User: The surface this antibody Fv covers is mostly helical: two helical stretches of a DUF1904 domain-containing protein from Gammaproteobacteria, plus a short piece of adjoining loop.

Target sequence: MPHIRCRGMQRELVAAISETLVEQLAELTQAPAAHFTIEYIPAEFIATRFGGQAYPFIELFWFDRGQEMQDKAAQLITSVVKATAGNDVDVAIVVQPLARTGYYDNGQHY

Starting Fv: VH: QVQLQESGPGLVKPSETLSLTCTVSGFDIETAVLHWVRQAPGKGLEWLGVIYVGGVTIYNTPFTSRLTISVDTSKNQFSLKLSSVTAADTAVYYCARTRDLAFDHWGQGTLVTVSS VL: EIVLTQSPDFQSVTPKEKVTITCRASQSIEEALHWYQQKPDQSPKLLIKHASELISGIPSRFSGSGSGTDFTLTINSLEAEDAATYYCQQSYEWPPTFGQGTKLEIK

A model of the two together, with the target as the first chain:
């Protein structure tokens, strides 16, 4: 299941982008929108390249779809965040591709 | 009411660039997933490409070197440019929107003929 | 890419009859199959999404079924206005592809 974890963002920002992000990523990946989860994760950034200031840090966990699709997904997430948070905001994205057999739903893998 | 409408020249000379515009209304173009699909006379449907928010595109493989899809959100328009056309590019061109992975709304189509 | 093969290519039909059109995918596409109607000189119109979900405003005489590789569009009591070409389309993987079409004409 695609799972998106958002750190370094206000809760209101994560809520504001969540519907668009799920709809656009579901279309891009050709996966049901109902399979997506977005989490807001409150975090204290202790040291950053911005003097300890938080910045949008997003993790995408999904079934591996290759580098080209991964690039498009990362670009899409970045664009959705900047459209609401401002174009000058730096956005970092980490993609964690999973094998289907590495994901278990109620004890059964895909 | 959701509407899409294609516009552009109906006749294009070989080797030139086919350029079409789709004007949309009744939905927010900034959050839409928008496609170009064509149909040669008497033939089936052929998907050309799609554009997402932020300008992310996917093009059908035969067209990757010739096709550009772009969006102008201030005008509620998105466009297609297909370079180096031949008679094989003669078709009715549709713009269309997807929701939930299905093409739920289509423009009326515009015939483009490639002829000297 | 995924090839969709429709059957039949053409069918001449009598009003009020039950009509069945099939679509076969070259690999399993689960339920990621959609049906469109195209009347002469018109754009396609979405009838059914995800194999069996009837679109709001489409007459209940239309229904869809199937999963995996074999899919069926059914018109339970054909009306004259149903004379059209019907296309299946898959959204399982890029690129989206369409079946070759099934043309229905009224006898």
């Amino acid at each position: 299941m695609p799972h998106i974890r958002c750190r370094g963002m206000q809760r209101e920002l994560v809520a504001a982008i969540s519907e668009t992000l799920v709809e656009q990523l579901a279309e891009l990946t050709q996966a049901p929108a109902a399979h997506f989860t977005i989490e807001y994760i409150p975090a204290e950034f202790i040291a950053t390249r911005f003097g300890g200031q938080a910045y949008p840090f997003i993790e995408l966990f999904w079934f591996d779809r290759g580098q080209e699709m991964q690039d498009k997904a990362a670009q899409l997430i970045t664009s959705v965040v900047k459209a609401t948070a401002g174009n000058d905001v730096d956005v970092a994205i980490v993609v964690q591709p999973l094998a289907r057999t590495g994901y278990y739903d109620n004890g059964q893998h895909y | 009411q959701v509407q899409l409408q294609e516009s552009g020249p109906g006749l294009v000379k070989p080797s030139e660039t086919l350029s079409l515009t789709c004007t949309v209304s009744g939905f927010d173009i900034e959050t839409a997933v928008l496609h170009w699909v064509r149909q040669a006379p008497g033939k089936g449907l052929e998907w050309l490409g799609v554009i997402y928010v932020g300008g992310v595109t996917i093009y059908n493989t035969p067209f990757t070197s010739r096709l550009t899809i772009s969006v102008d959100t201030s005008k509620n328009q998105f466009s297609l440019k297909l370079s180096s056309v031949t008679a094989a590019d003669t078709a009715v061109y549709y713009c269309a929107r997807t929701r939930d992975l299905a093409f739920d709304h289509w423009g009326q189509g515009t015939l483009v003929t490639v002829s000297s | 890419e995924i090839v969709l093969t429709q059957s039949p290519d053409f069918q001449s039909v009598t009003p009020k009859e039950k009509v069945t059109i099939t679509c076969r995918a070259s690999q399993s596409i689960e339920e990621a199959l959609h049906w469109y109607q195209q009347k002469p000189d018109q754009s396609p119109k979405l009838l059914i999404k995800h194999a069996s979900e009837l679109i709001s405003g489409i007459p209940s005489r239309f229904s869809g079924s199937g999963s995996g590789t074999d899919f069926t569009l059914t018109i339970n009591s054909l009306e004259a206005e149903d004379a059209a070409t019907y296309y299946c389309q898959q959204s399982y993987e890029w690129p989206p592809t369409f079946g070759q079409g099934t043309k229905l004409e009224i006898k």

How does the antibody sit on that surface?

Expert: All the structures and binding outcomes here are computed, and none is measured. Numbering runs sequentially along each chain, without an antibody numbering scheme.

The target presents Thr20, Gln24, Glu27 and Leu28 on one helix, Gln30 in the following loop, and a stretch from Met69 to Ala83 on the other helix. Heavy-chain CDR-H1 lies along the first helix, while CDR-H2 spans both. CDR-H3 hydrogen bonds to target Glu27, and light-chain CDR-L3 meets target Leu28 and Gln30.

User: What happens with heavy-chain V53F and T98S together?

Expert: The pair is predicted to stabilize the complex, and this design becomes the current lead. In CDR-H2, Val53 rests against target Gln24 and Val80. Phe53 keeps those contacts and its backbone hydrogen bond to Gln24, and also reaches target Thr20, Ser79 and Ala83. In CDR-H3, Ser98 hydrogen bonds to target Glu27 just as threonine does. A ring filling space between the helices is the likelier explanation, but the trial does not separate the changes.

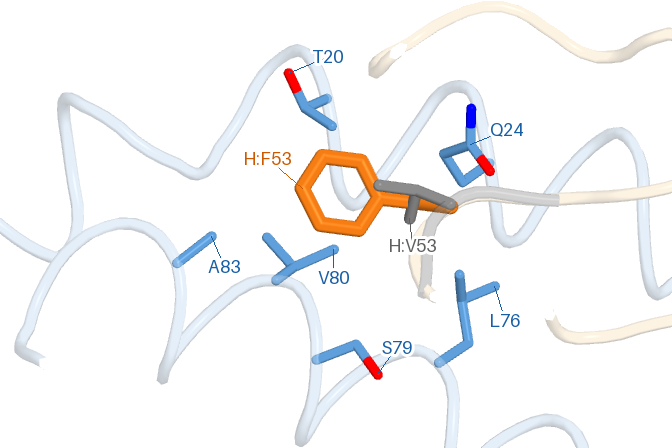
Heavy-chain V53F, with the old side chain in gray, the new one in orange, and target Thr20, Gln24, Leu76, Ser79, Val80 and Ala83 in blue. Only one of the repeated predictions is pictured each time, with dashes for its possible hydrogen bonds; the description keeps to bonds found in a majority of the models.

User: What about adding heavy-chain T31S and R99K?

Expert: Predicted affinity is about the same, so neither is kept. In CDR-H1, Ser31 retains the backbone hydrogen bond to target Gln24 but lacks threonine's methyl group and its packing against target Thr20. In CDR-H3, position 99 only grazes target Glu27 as either arginine or lysine.

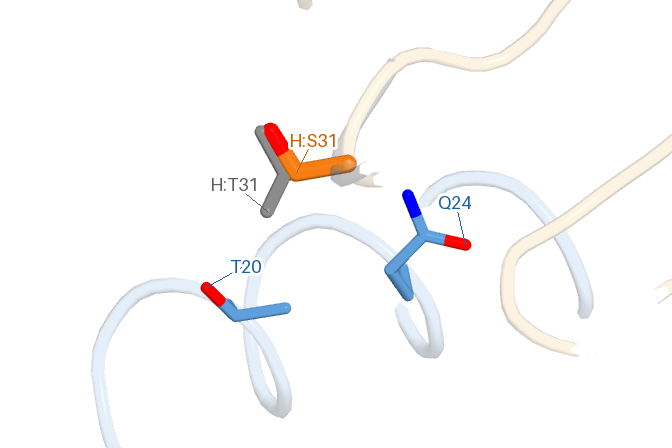
Heavy-chain T31S beside target Thr20 and Gln24.

User: How does light-chain Y92N fare?

Expert: It makes no clear difference to predicted stability, and the current lead stands. This CDR-L3 position has only marginal contact with target Gln30 before and after, which suggests that the tyrosine ring contributes little to the interface.

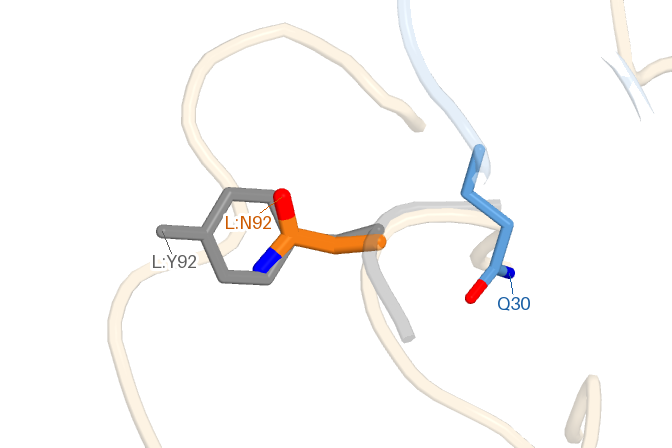
Light-chain Y92N beside target Gln30.

User: And heavy-chain Y52R?

Expert: Predicted affinity falls, so the change is dropped. Tyr52 in CDR-H2 lies against target Glu27 and Leu28 and hydrogen bonds to the backbone of Glu27. The arginine variant has no reliably modelled binding arrangement, so its contacts are unknown. A flexible, charged side chain may be a poor substitute for a ring beside leucine, even with a glutamate nearby.

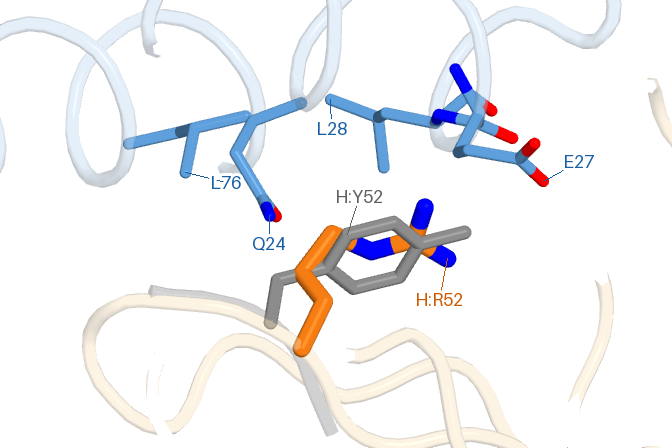
Heavy-chain Y52R with target Gln24, Glu27, Leu28 and Leu76.

User: What comes of combining heavy-chain T57E with light-chain S91N?

Expert: Together they are predicted to destabilize the complex greatly, and both are discarded. In the current lead, heavy-chain Thr57 hydrogen bonds to target Lys72 and light-chain Ser91 to target Gln30, each through its own backbone. The variant cannot be placed on the target with confidence. Larger side chains might disturb these close backbone approaches, but either change could be responsible.

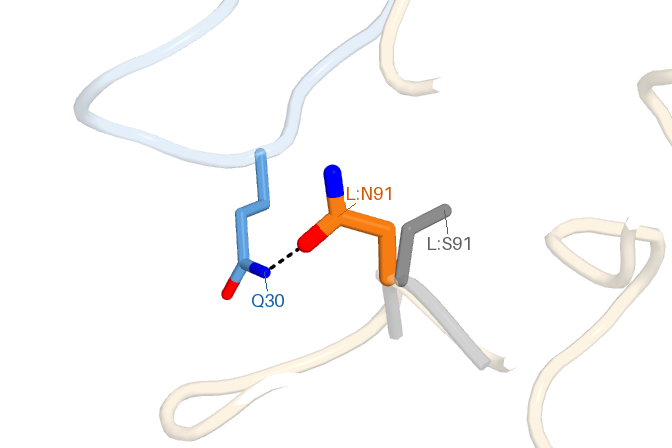
Light-chain S91N near target Gln30.

User: What does heavy-chain V33I do?

Expert: Predicted affinity rises, and V33I joins V53F and T98S in the current lead. Val33 in CDR-H1 contacts target Glu27, and isoleucine, one carbon larger, extends that packing to target Gln24. Both target residues have polar tips on hydrocarbon stems, and covering those stems more fully probably accounts for the gain.

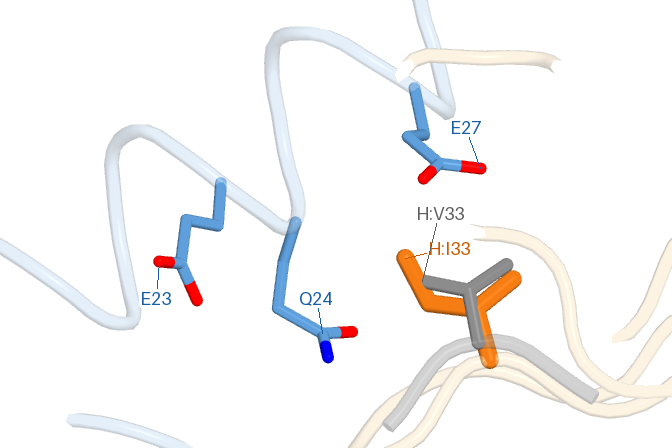
Heavy-chain V33I with target Glu23, Gln24 and Glu27.

User: And heavy-chain I33Y, at the same position?

Expert: Predicted affinity falls sharply, so isoleucine stays. Tyrosine keeps the packing against target Gln24 and Glu27, reaches Leu28, and hydrogen bonds to the backbones of Gln24 and Leu28. Its neighbours are affected, however. Heavy-chain Tyr52 loses its packing and hydrogen bond with target Glu27, and heavy-chain Phe53 loses its backbone hydrogen bond to target Gln24, although both gain contact with target Leu76. The bulky ring appears to make its own contacts at the expense of how CDR-H2 sits.

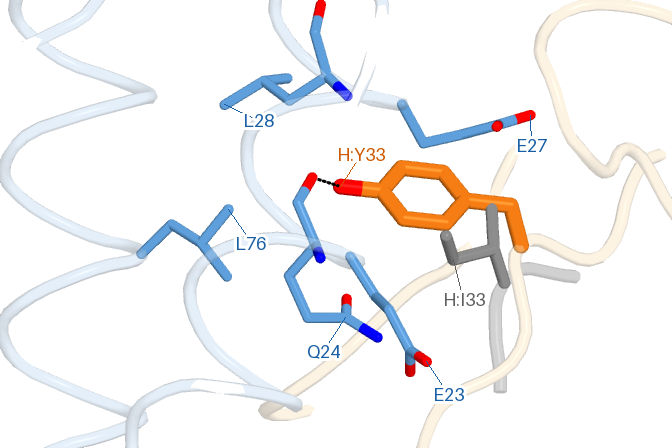
Heavy-chain I33Y with target Glu23, Gln24, Glu27, Leu28 and Leu76.

User: How about heavy-chain T31S with light-chain E93D?

Expert: The complex is predicted to be about as stable as before, and the current lead is unchanged. Heavy-chain position 31 again keeps its backbone hydrogen bond to target Gln24. Light-chain Glu93 only brushes target Gln30 in the current lead's model, whereas Asp93 makes a backbone hydrogen bond to it, with no evident net benefit.

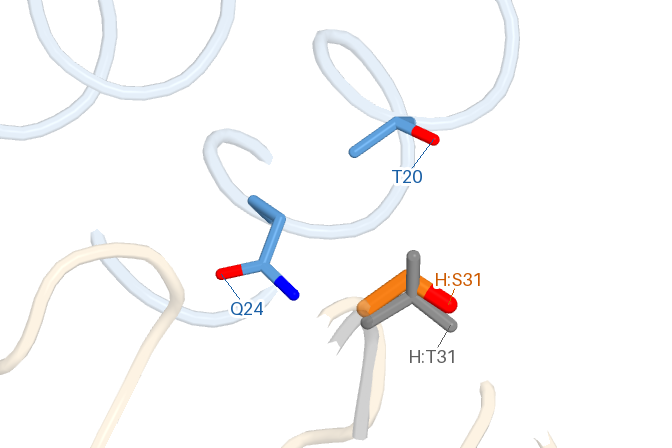
Heavy-chain T31S with target Thr20 and Gln24.

User: What about light-chain E93T alone?

Expert: Predicted affinity holds level, so the change is not carried forward. Threonine, like glutamate, makes scant contact with target Gln30, suggesting that the negative charge matters little here. Elsewhere, heavy-chain Ile58 picks up contact with target Met69.

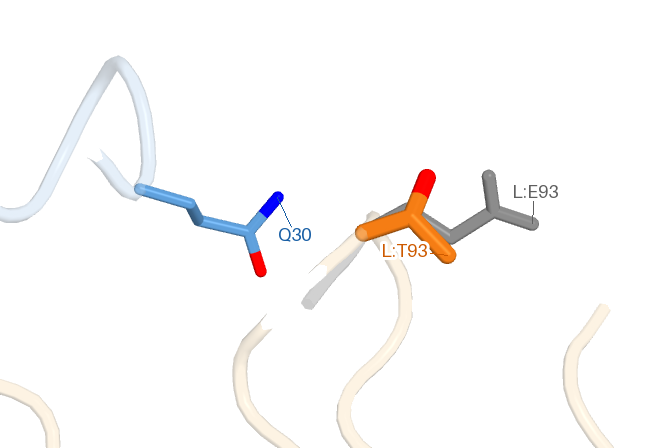
Light-chain E93T beside target Gln30.

User: What is the effect of heavy-chain I58Y?

Expert: It is predicted to destabilize the complex and is set aside. Ile58 in CDR-H2 sits against target Leu28 and Lys72, and tyrosine exchanges both for target Met69. The compact, branched side chain probably fits beside the leucine and the lysine's hydrocarbon stem better than a long, flat ring does.

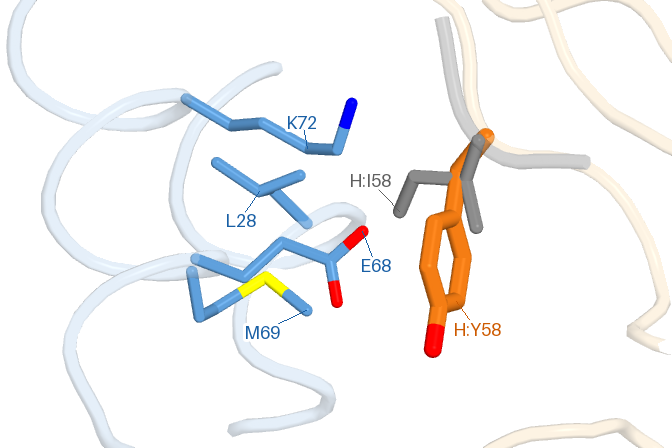
Heavy-chain I58Y with target Leu28, Glu68, Met69 and Lys72.

User: How does the trial of light-chain E93Q turn out?

Expert: Predicted affinity hardly moves, and glutamate stays. Gln93 turns a glancing contact with target Gln30 into a backbone hydrogen bond, and heavy-chain Ile58 again reaches target Met69. A backbone bond need not depend on a particular side chain, which may be why this light-chain position is so tolerant.

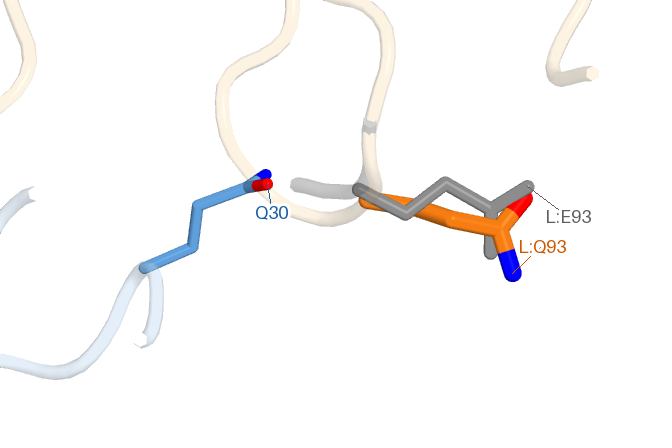
Light-chain E93Q beside target Gln30.

User: And heavy-chain Y52F?

Expert: Predicted affinity rises substantially, and Y52F enters the current lead. Phenylalanine preserves the ring's packing against target Glu27 and Leu28, but without the hydroxyl it gives up tyrosine's hydrogen bonds to their backbones. Light-chain Trp94 also loses its backbone hydrogen bond to target Gln30.

These contacts do not explain the gain. One possibility is that stripping water from the hydroxyl and fitting it into the interface costs more than its bonds repay. A preference for a nonpolar ring would also fit the arginine result.

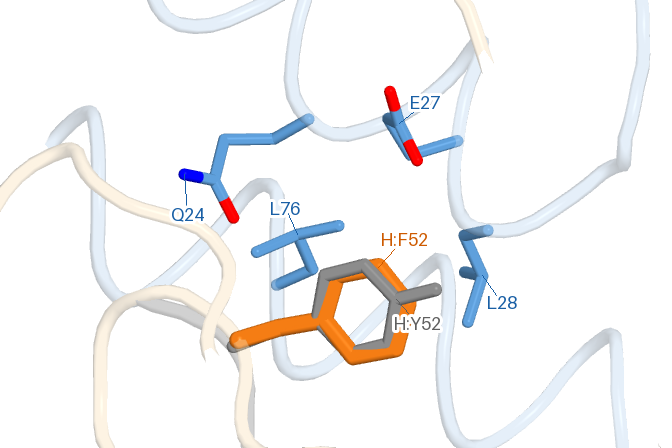
Heavy-chain Y52F with target Gln24, Glu27, Leu28 and Leu76.

User: What happens with heavy-chain I33N and I58E?

Expert: The pair is predicted to destabilize the complex strongly, so both isoleucines remain. Asn33 still contacts target Glu27 but replaces packing against target Gln24 with a hydrogen bond. Glu58 keeps contact with target Lys72 and adds a salt bridge to it, while heavy-chain Thr31 loses its packing against target Thr20. The new polar interactions may not compensate for the lost hydrophobic surface, though the cost cannot be assigned to either change alone.

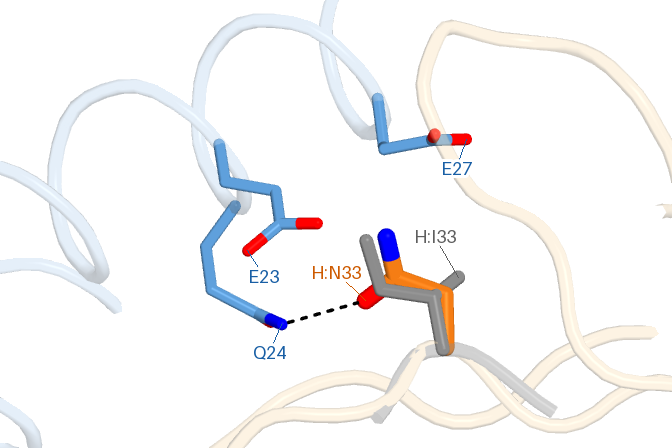
Heavy-chain I33N with target Glu23, Gln24 and Glu27.

User: What does heavy-chain D100R do?

Expert: Predicted stability is essentially unchanged, and the current lead stays. Either residue at this CDR-H3 position bonds to target Glu27 through its backbone, and arginine forms no salt bridge, which may explain why reversing the charge matters so little. Elsewhere, light-chain Trp94 gains hydrogen bonds to target Gln30, and heavy-chain Thr31 loses its contact with target Thr20.

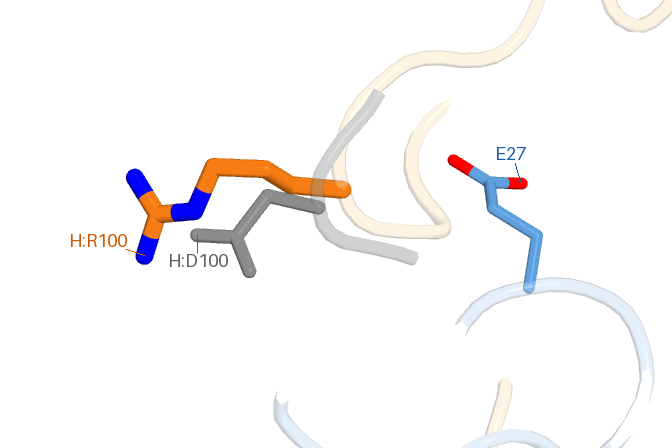
Heavy-chain D100R beside target Glu27.

User: How about heavy-chain G54E?

Expert: Predicted affinity falls steeply, so glycine is retained. Gly54 in CDR-H2 just skims target Ser79. Glutamate packs against that serine, but neighbouring heavy-chain Phe53 loses contact with target Thr20. The loop may need glycine's small size or backbone freedom to seat the ring, or a charge may be poorly accommodated so close to the helix.

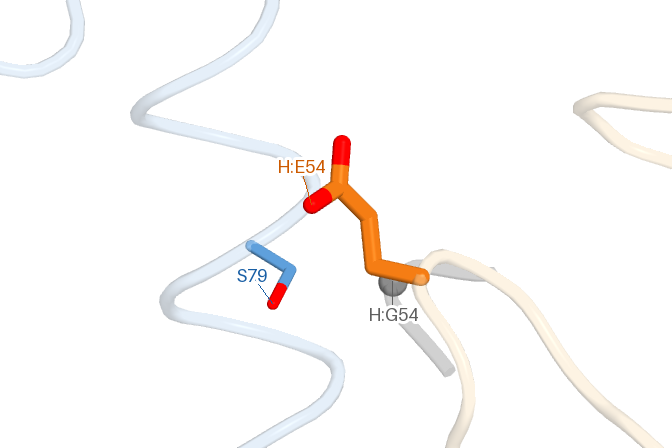
Heavy-chain G54E beside target Ser79.

User: Which design comes out best overall?

Expert: It is the Fv with heavy-chain V33I, Y52F, V53F and T98S and the original light chain. Its predicted affinity is far above that of the starting design, and its interface is modelled with confidence.

Final Fv: VH: QVQLQESGPGLVKPSETLSLTCTVSGFDIETAILHWVRQAPGKGLEWLGVIFFGGVTIYNTPFTSRLTISVDTSKNQFSLKLSSVTAADTAVYYCARSRDLAFDHWGQGTLVTVSS VL: EIVLTQSPDFQSVTPKEKVTITCRASQSIEEALHWYQQKPDQSPKLLIKHASELISGIPSRFSGSGSGTDFTLTINSLEAEDAATYYCQQSYEWPPTFGQGTKLEIK

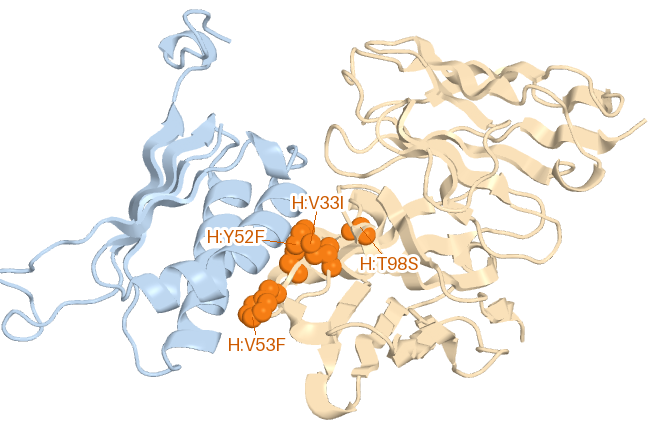
The whole final complex, with the target in pale blue, the binder in pale orange and the side chains that differ from the start as orange spheres.

User: What does this target want from a binder?

Expert: The predictions favor closely fitted nonpolar side chains over the two helices. In the heavy chain, that means isoleucine at 33 against target Gln24 and Glu27, phenylalanine at 52 against target Glu27 and Leu28, and isoleucine at 58 against target Lys72. Phenylalanine at 53 bridges the helices, although its predicted benefit appears only in combination with T98S. Heavy-chain Val56 and Leu101 and light-chain Trp94 add packing, but no trial varies them.

Around this core, the favored model keeps hydrogen bonds from heavy-chain positions 31 and 53 to target Gln24, from 98, 100 and 101 to target Glu27, and from 57 to target Lys72. Most use the antibody's backbone. Heavy-chain positions 31, 99 and 100 and light-chain positions 92 and 93 tolerate the replacements tried.

The predictions argue against tyrosine at heavy-chain 33 or 58, arginine at 52 and glutamate in place of Gly54. They also disfavor heavy-chain I33N with I58E, and heavy-chain T57E with light-chain S91N. On this surface, they favor a snug nonpolar fit over extra hydrogen bonds or salt bridges that come at its expense.